Tuning a minibinder against SecB

The target is the protein-export chaperone SecB from Pasteurellaceae.

Target sequence: MKLFLEATNVIDLQISNEEIDNIFEYEPNIIDNRTFSIHFIFAHSHKDGISIKVKYQAIFKTEDDIDNSLLDNPFLHVNAPAIAYPFLRAYIANILLMSGYDPLMLPSINFDAEWKKRNHIQSK

Starting binder sequence: MSEEEIFFEEAEKFVEKYKNDDDPHARIAAQTAEGIAEALYAANPDGDFSIGLESLLKVFFKISTPRDREFLRELLEEYKKKAEKAAQ

Every structure and outcome here comes from computational prediction, not from an assay.

The first variant makes three mutations in the starting binder, Q31→D, A39→W and S55→F, and its predicted affinity declines sharply. Originally, Q31 in helix 2 hydrogen-bonds to the target's R89 and L106, A39 in the same helix rests against target I83, and S55 in helix 3 bonds to the backbone of target L5. The variant cannot be placed reliably on SecB, so there are no new contacts to compare. Crowding by two large aromatic rings is one possible cause. The starting design remains the current lead.

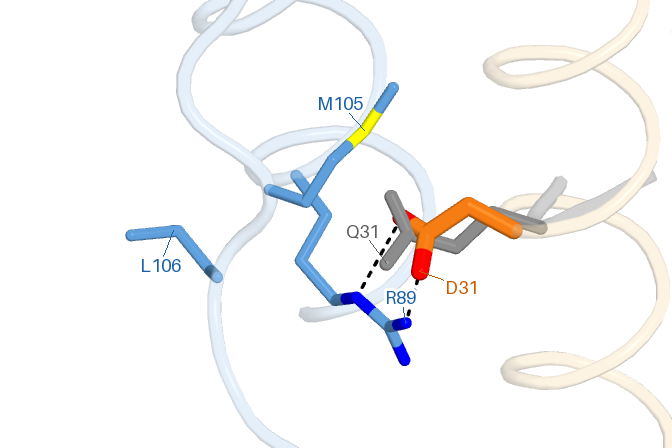
Binder Q31→D beside target R89, M105 and L106, with the old side chain in gray, the new one in orange and target residues in blue. Each close-up shows one of several predicted models, with close polar atoms joined by dashes; the text goes by what most predictions agree on, which may be fewer bonds.

With H25→Y, the model says the interface is about as strong as before. The histidine in helix 2 lies against the target's L97, and tyrosine does the same. Either ring seems able to cover this leucine, and the current lead keeps H25.

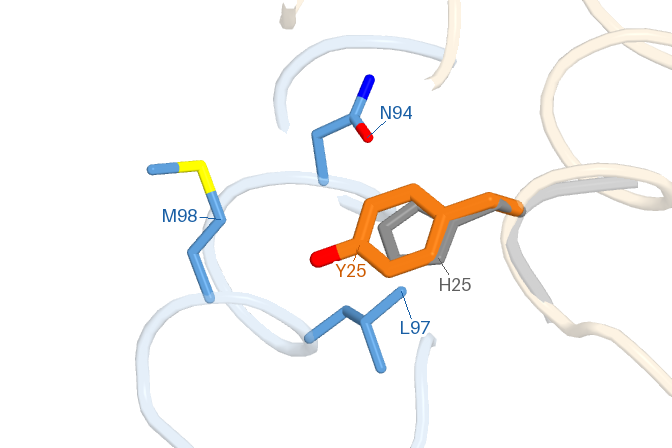
Binder H25→Y with target N94, L97 and M98.

The variant combining G35→A, F49→V and V59→S is classed as strongly affinity-reducing in the prediction. In helix 2, A35 gains packing against target P86. But F49, on the binder's strand, had touched the target's M1, L3, L70 and F75, and valine no longer reaches L70. In helix 3, S59 keeps target F87 and loses L5, while binder Q31 drops its hydrogen bond to target L106. Shrinking two hydrophobic side chains probably costs more than the alanine adds.

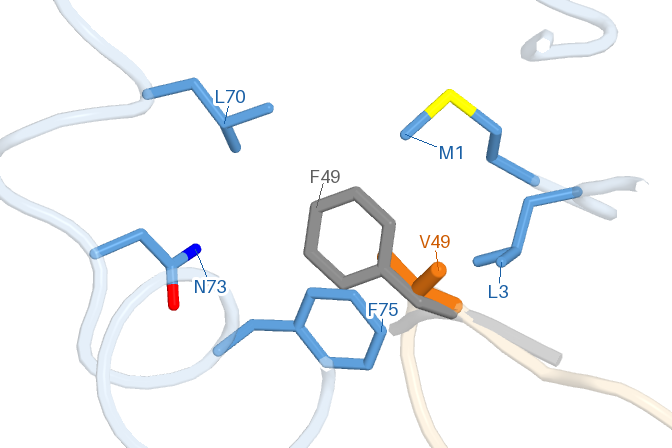
Binder F49→V among target M1, L3, L70, N73 and F75.

For binding to SecB, F49→I, L56→R and V59→W together are predicted to be harmful. Isoleucine keeps the target's L3 and F75 and picks up N79, but gives up M1 and L70. In helix 3, L56 had leaned on target F87, whereas arginine only grazes I83. W59 keeps the valine's partners, and binder S50 loses its backbone bond to target M1. A charge in this greasy patch is a plausible liability, though its share cannot be separated out.

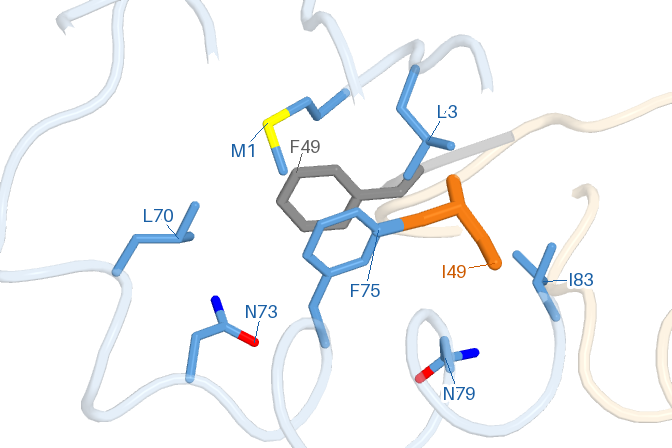
Binder F49→I with target M1, L3, L70, F75 and N79.

The next mutation is L56→V on its own, and the computed verdict is that it stabilizes binding. Where leucine touched only the target's F87, valine meets L5, I83 and F87. Helix 2 also gains packing, with I28 and T32 against target A90 and I36 against target P86. In exchange, binder E38 loses its salt bridge to target R89 and hydrogen bond to S108, and binder Q31 leaves target M105. The shorter side chain may let the hydrophobic surfaces settle closer together. This variant becomes the current lead.

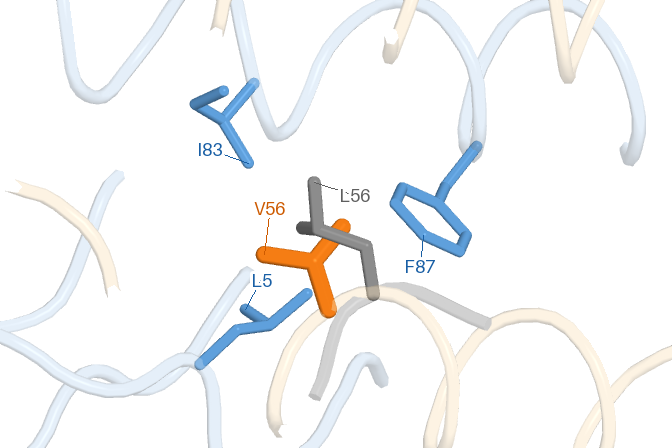
Binder L56→V beside target L5, I83 and F87.

When L40→I, F49→M and D68→S are added to that lead, predicted affinity falls steeply. Position 40 in helix 2 loses its hold on target I83. Methionine retains the target's M1 and F75 but misses L3, L70 and N73, all of which the phenylalanine reached. In helix 4, serine fails to keep the hydrogen bond from D68 to target N94, and binder Q31 loses its bonds to target R89 and L106. All three mutations remove contacts, so none can take the blame alone.

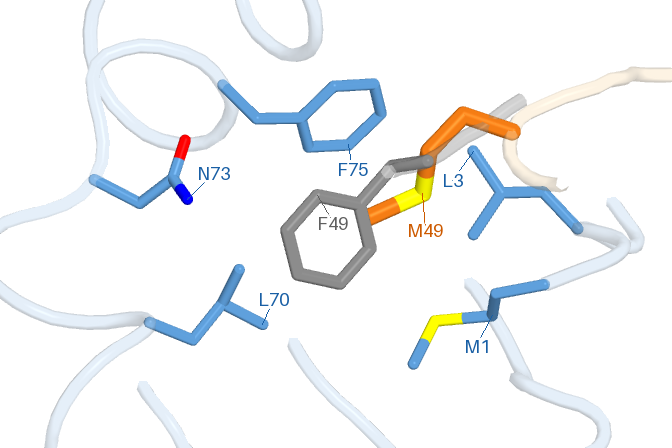
Binder F49→M among target M1, L3, L70, N73 and F75.

The model says F60→W, in the binder's helix 3, strengthens the interface. Both rings sit against the target's F87, and the only other difference is that binder T32 loses contact with target A90. The broader tryptophan ring may fill the space better, but the contacts do not explain the gain. W60 joins V56 in the current lead.

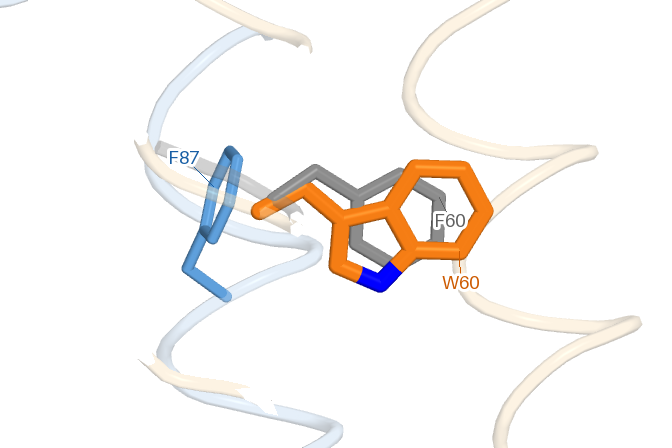
Binder F60→W next to target F87.

I28→N, in helix 2, comes out of the prediction as affinity-reducing. Isoleucine spans the target's A90, A93, N94 and M105. Asparagine keeps A90 and forms a hydrogen bond to N94, but leaves A93 and M105, and binder S55 stops packing against target L5. On this largely nonpolar patch, the new bond apparently does not repay the lost hydrophobic contact.

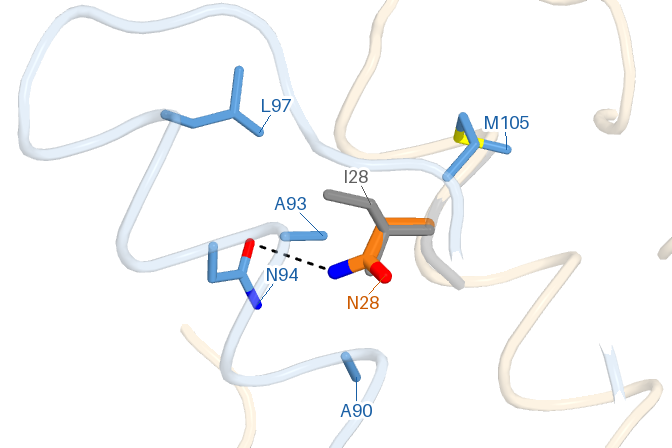
Binder I28→N with target A90, A93, N94 and M105.

Together, R27→G, A39→L and V59→K are expected to be very harmful to binding. Position 27 in helix 2 only brushes target M105 either way. L39 keeps target A82 and trades I83 for P86, while K59 keeps target L5 and trades E6 and F87 for A7. The binder's I36 and L40 also come away from target P86 and I83, respectively. The larger leucine may prop the helices apart, and lysine is probably a poor substitute beside an aromatic ring.

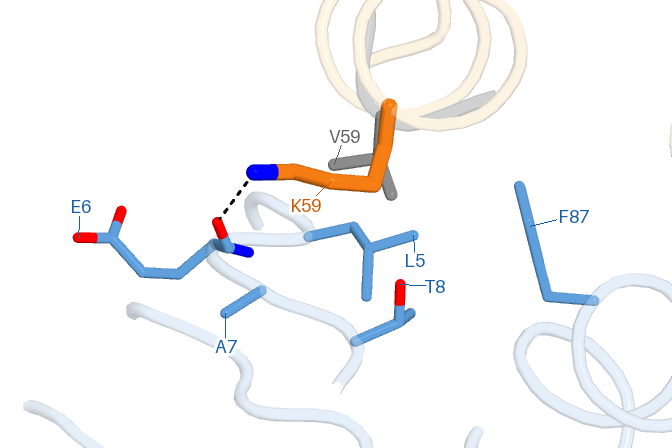
Binder V59→K with target L5, E6, A7 and F87.

For P24→E, I28→L and I36→L, all in helix 2, the modelled verdict is weaker binding. Position 24 still touches the target's L97, and position 36 still touches its P86 and F87. The visible loss is at 28, where leucine holds target A93 and M105 but lets go of A90 and N94. This hints that isoleucine's shape matters as well as its hydrophobicity, although the other mutations may contribute.

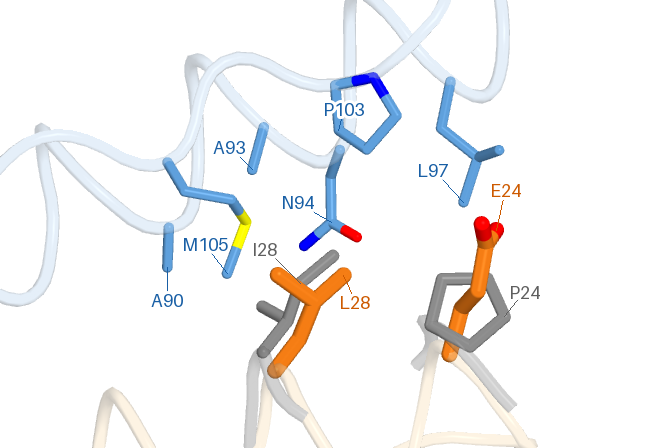
Binder I28→L and P24→E with target A90, A93, N94, L97, P103 and M105.

For the variant with S50→V, S55→W and I63→S, computed affinity declines. Strand position 50 pairs with the target's M1 and L3 through its backbone, and valine preserves those bonds. Tryptophan at 55 stays against target F4 but loses both the packing and the hydrogen bond that serine made with L5. In helix 3, I63 had rested on target F87, which serine hardly reaches, and binder V56 loses target I83. The missing bond to L5 is one likely cost.

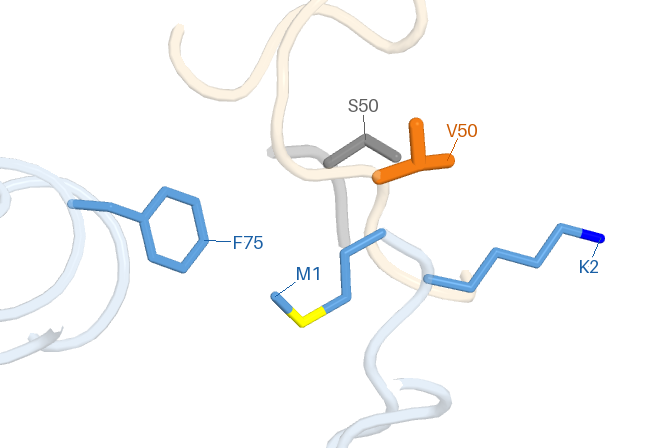
Binder S50→V beside target M1, K2 and F75.

According to the model, G52→Q weakens the interface. This glycine, in the loop just after the binder's strand, makes a backbone hydrogen bond with target L3. Glutamine loses that bond and lies against target F4 instead, as binder I51 now also does. Further along, binder D48 loses its backbone bond to target M1, and binder F49 leaves target M1 and L3. One substitution seems to loosen the pairing at both ends of the strand.

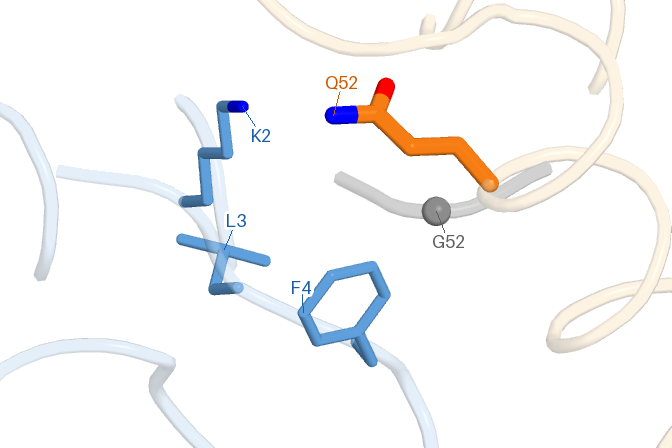
Binder G52→Q with target K2, L3 and F4.

The prediction classes I36→Y, S50→F and I51→L as a strongly affinity-reducing set. Y36 keeps the target's P86 and F87, and F50 keeps its backbone bonds while adding packing against target M1 and K2. Next on the strand, L51 retains target I83 but swaps F75 for L3 and F4. Meanwhile, the binder's L40 and V56 both lose target I83. Extra contact along the strand apparently cannot offset poorer packing against the target's helix.

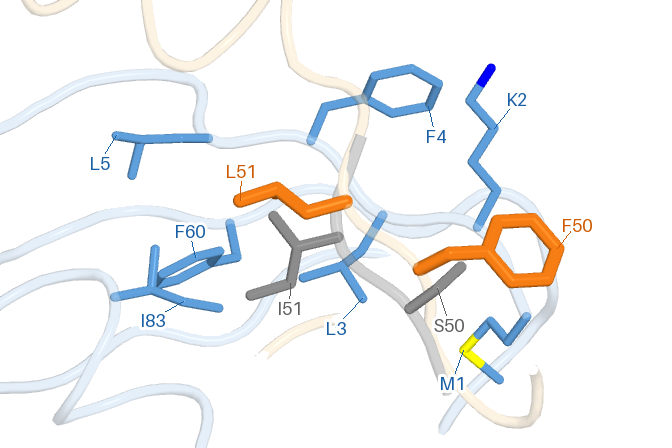
Binder I51→L and S50→F with target M1, K2, L3, F4 and I83.

The combination of A43→V, G52→D and I63→T is predicted to benefit binding. In the loop after helix 2, alanine only skimmed the target's N79, whereas valine settles against its F75. Unlike glutamine, D52 preserves the backbone bond to target L3, and it adds packing against K2 and F4 and a salt bridge to K2. T63 largely gives up target F87, while binder T65 gains contact with target N94. Charge pairing and the new hydrophobic contact are plausible reasons for the gain, though neither is tested alone. All three mutations enter the current lead.

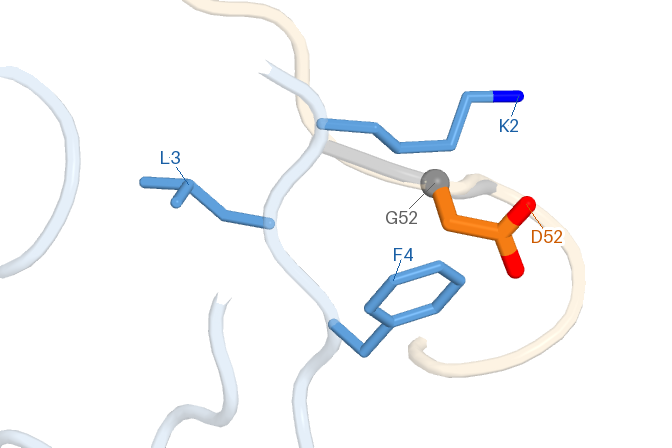
Binder G52→D with target K2, L3 and F4.

For Q31→K, the computed verdict is neutral. Lysine keeps the backbone hydrogen bond to target R89 and the packing against R89 and M105. It loses glutamine's side-chain bonds to target R89 and L106, and puts a positive charge near R89. That so little changes suggests the retained contacts matter more than those bonds. The current lead keeps Q31.

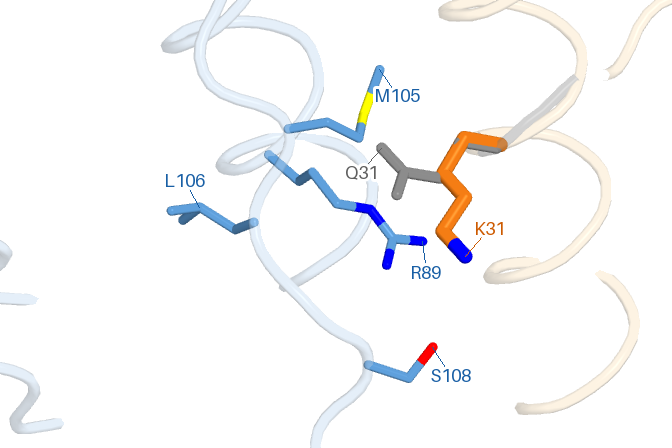
Binder Q31→K beside target R89, M105, L106 and S108.

With H25→T, predicted affinity declines. Threonine scarcely reaches the target's L97, which histidine covers here and tyrosine covered earlier, so the position seems to need a side chain with more reach. Farther away, binder N44 replaces V43 against target F75, and binder T65 loses target N94.

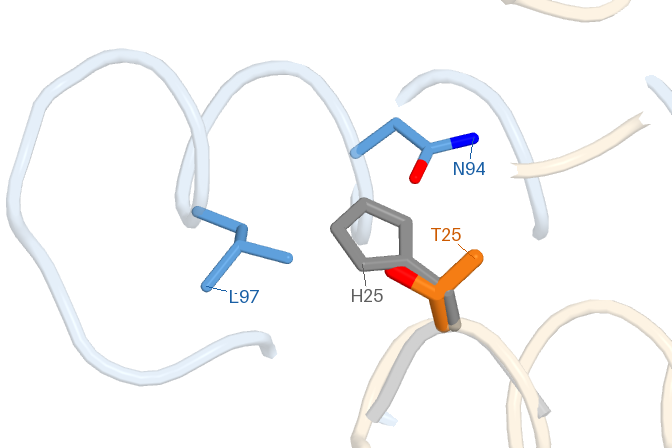
Binder H25→T with target N94 and L97.

The model says Q31→R leaves the strength of the interface essentially intact. Arginine keeps the backbone bond to target R89, the packing against R89 and M105, and the hydrogen bond to the L106 backbone. Glutamine's side-chain bond to R89 gives way to a pair of neighboring positive charges. As with lysine, a long polar side chain seems tolerated without offering an advantage, and Q31 stays.

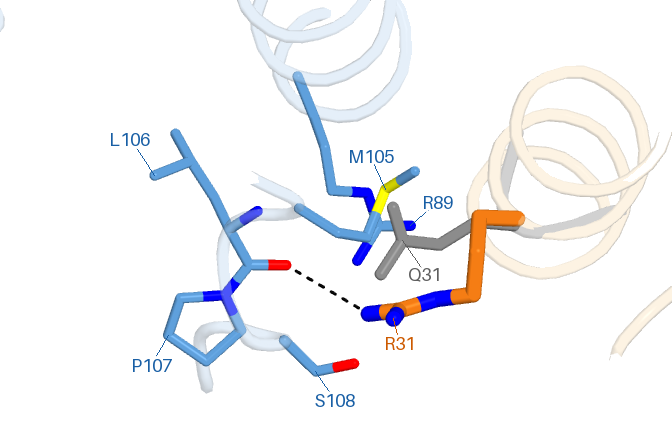
Binder Q31→R beside target R89, M105, L106, P107 and S108.

The best design overall carries L56→V, F60→W, A43→V, G52→D and I63→T. It is predicted to bind far better than the starting design, and its interface is modelled with confidence.

Final binder sequence: MSEEEIFFEEAEKFVEKYKNDDDPHARIAAQTAEGIAEALYAVNPDGDFSIDLESVLKVWFKTSTPRDREFLRELLEEYKKKAEKAAQ

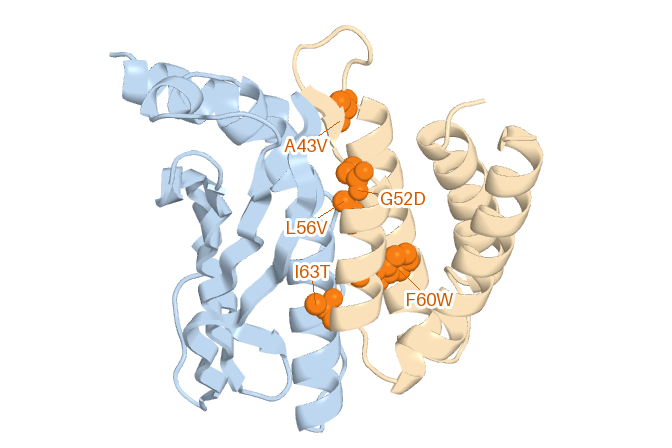
The whole final complex, with SecB in pale blue, the binder in pale orange and side chains that differ from the start as orange spheres.

The predictions favor a binder that pairs with SecB's first strand and fits closely over the hydrophobic surface beside it. The backbones of binder D48, S50 and D52 hold the target's M1 and L3, and the small hydroxyl side chain of S55 bonds to target L5. Aspartate at 52 complements target K2, whereas glutamine there disturbs the pairing. At binder position 49, phenylalanine reaches more of the target than valine, isoleucine or methionine, although each was tried only alongside other mutations.

Around the target's I83, P86 and F87, the predictions favor well-fitted nonpolar side chains: a smaller valine at binder position 56 and a larger tryptophan at 60, supported by I36, A39, L40, I51 and V59, with V43 against target F75. Position 63 can give up its packing in an otherwise favorable design. Further along the target's helix, the binder does best with isoleucine at 28, a ring at 25 to cover target L97, and a long polar side chain at 31, while D68 bonds to target N94.

The predictions argue against asparagine at 28 and threonine at 25. Less certainly, since the mutations came in groups, they also disfavor bulk at 39 or 55 and positive charge at 56 or 59. A new contact appears to be worth little if it costs the strand pairing or the close hydrophobic fit.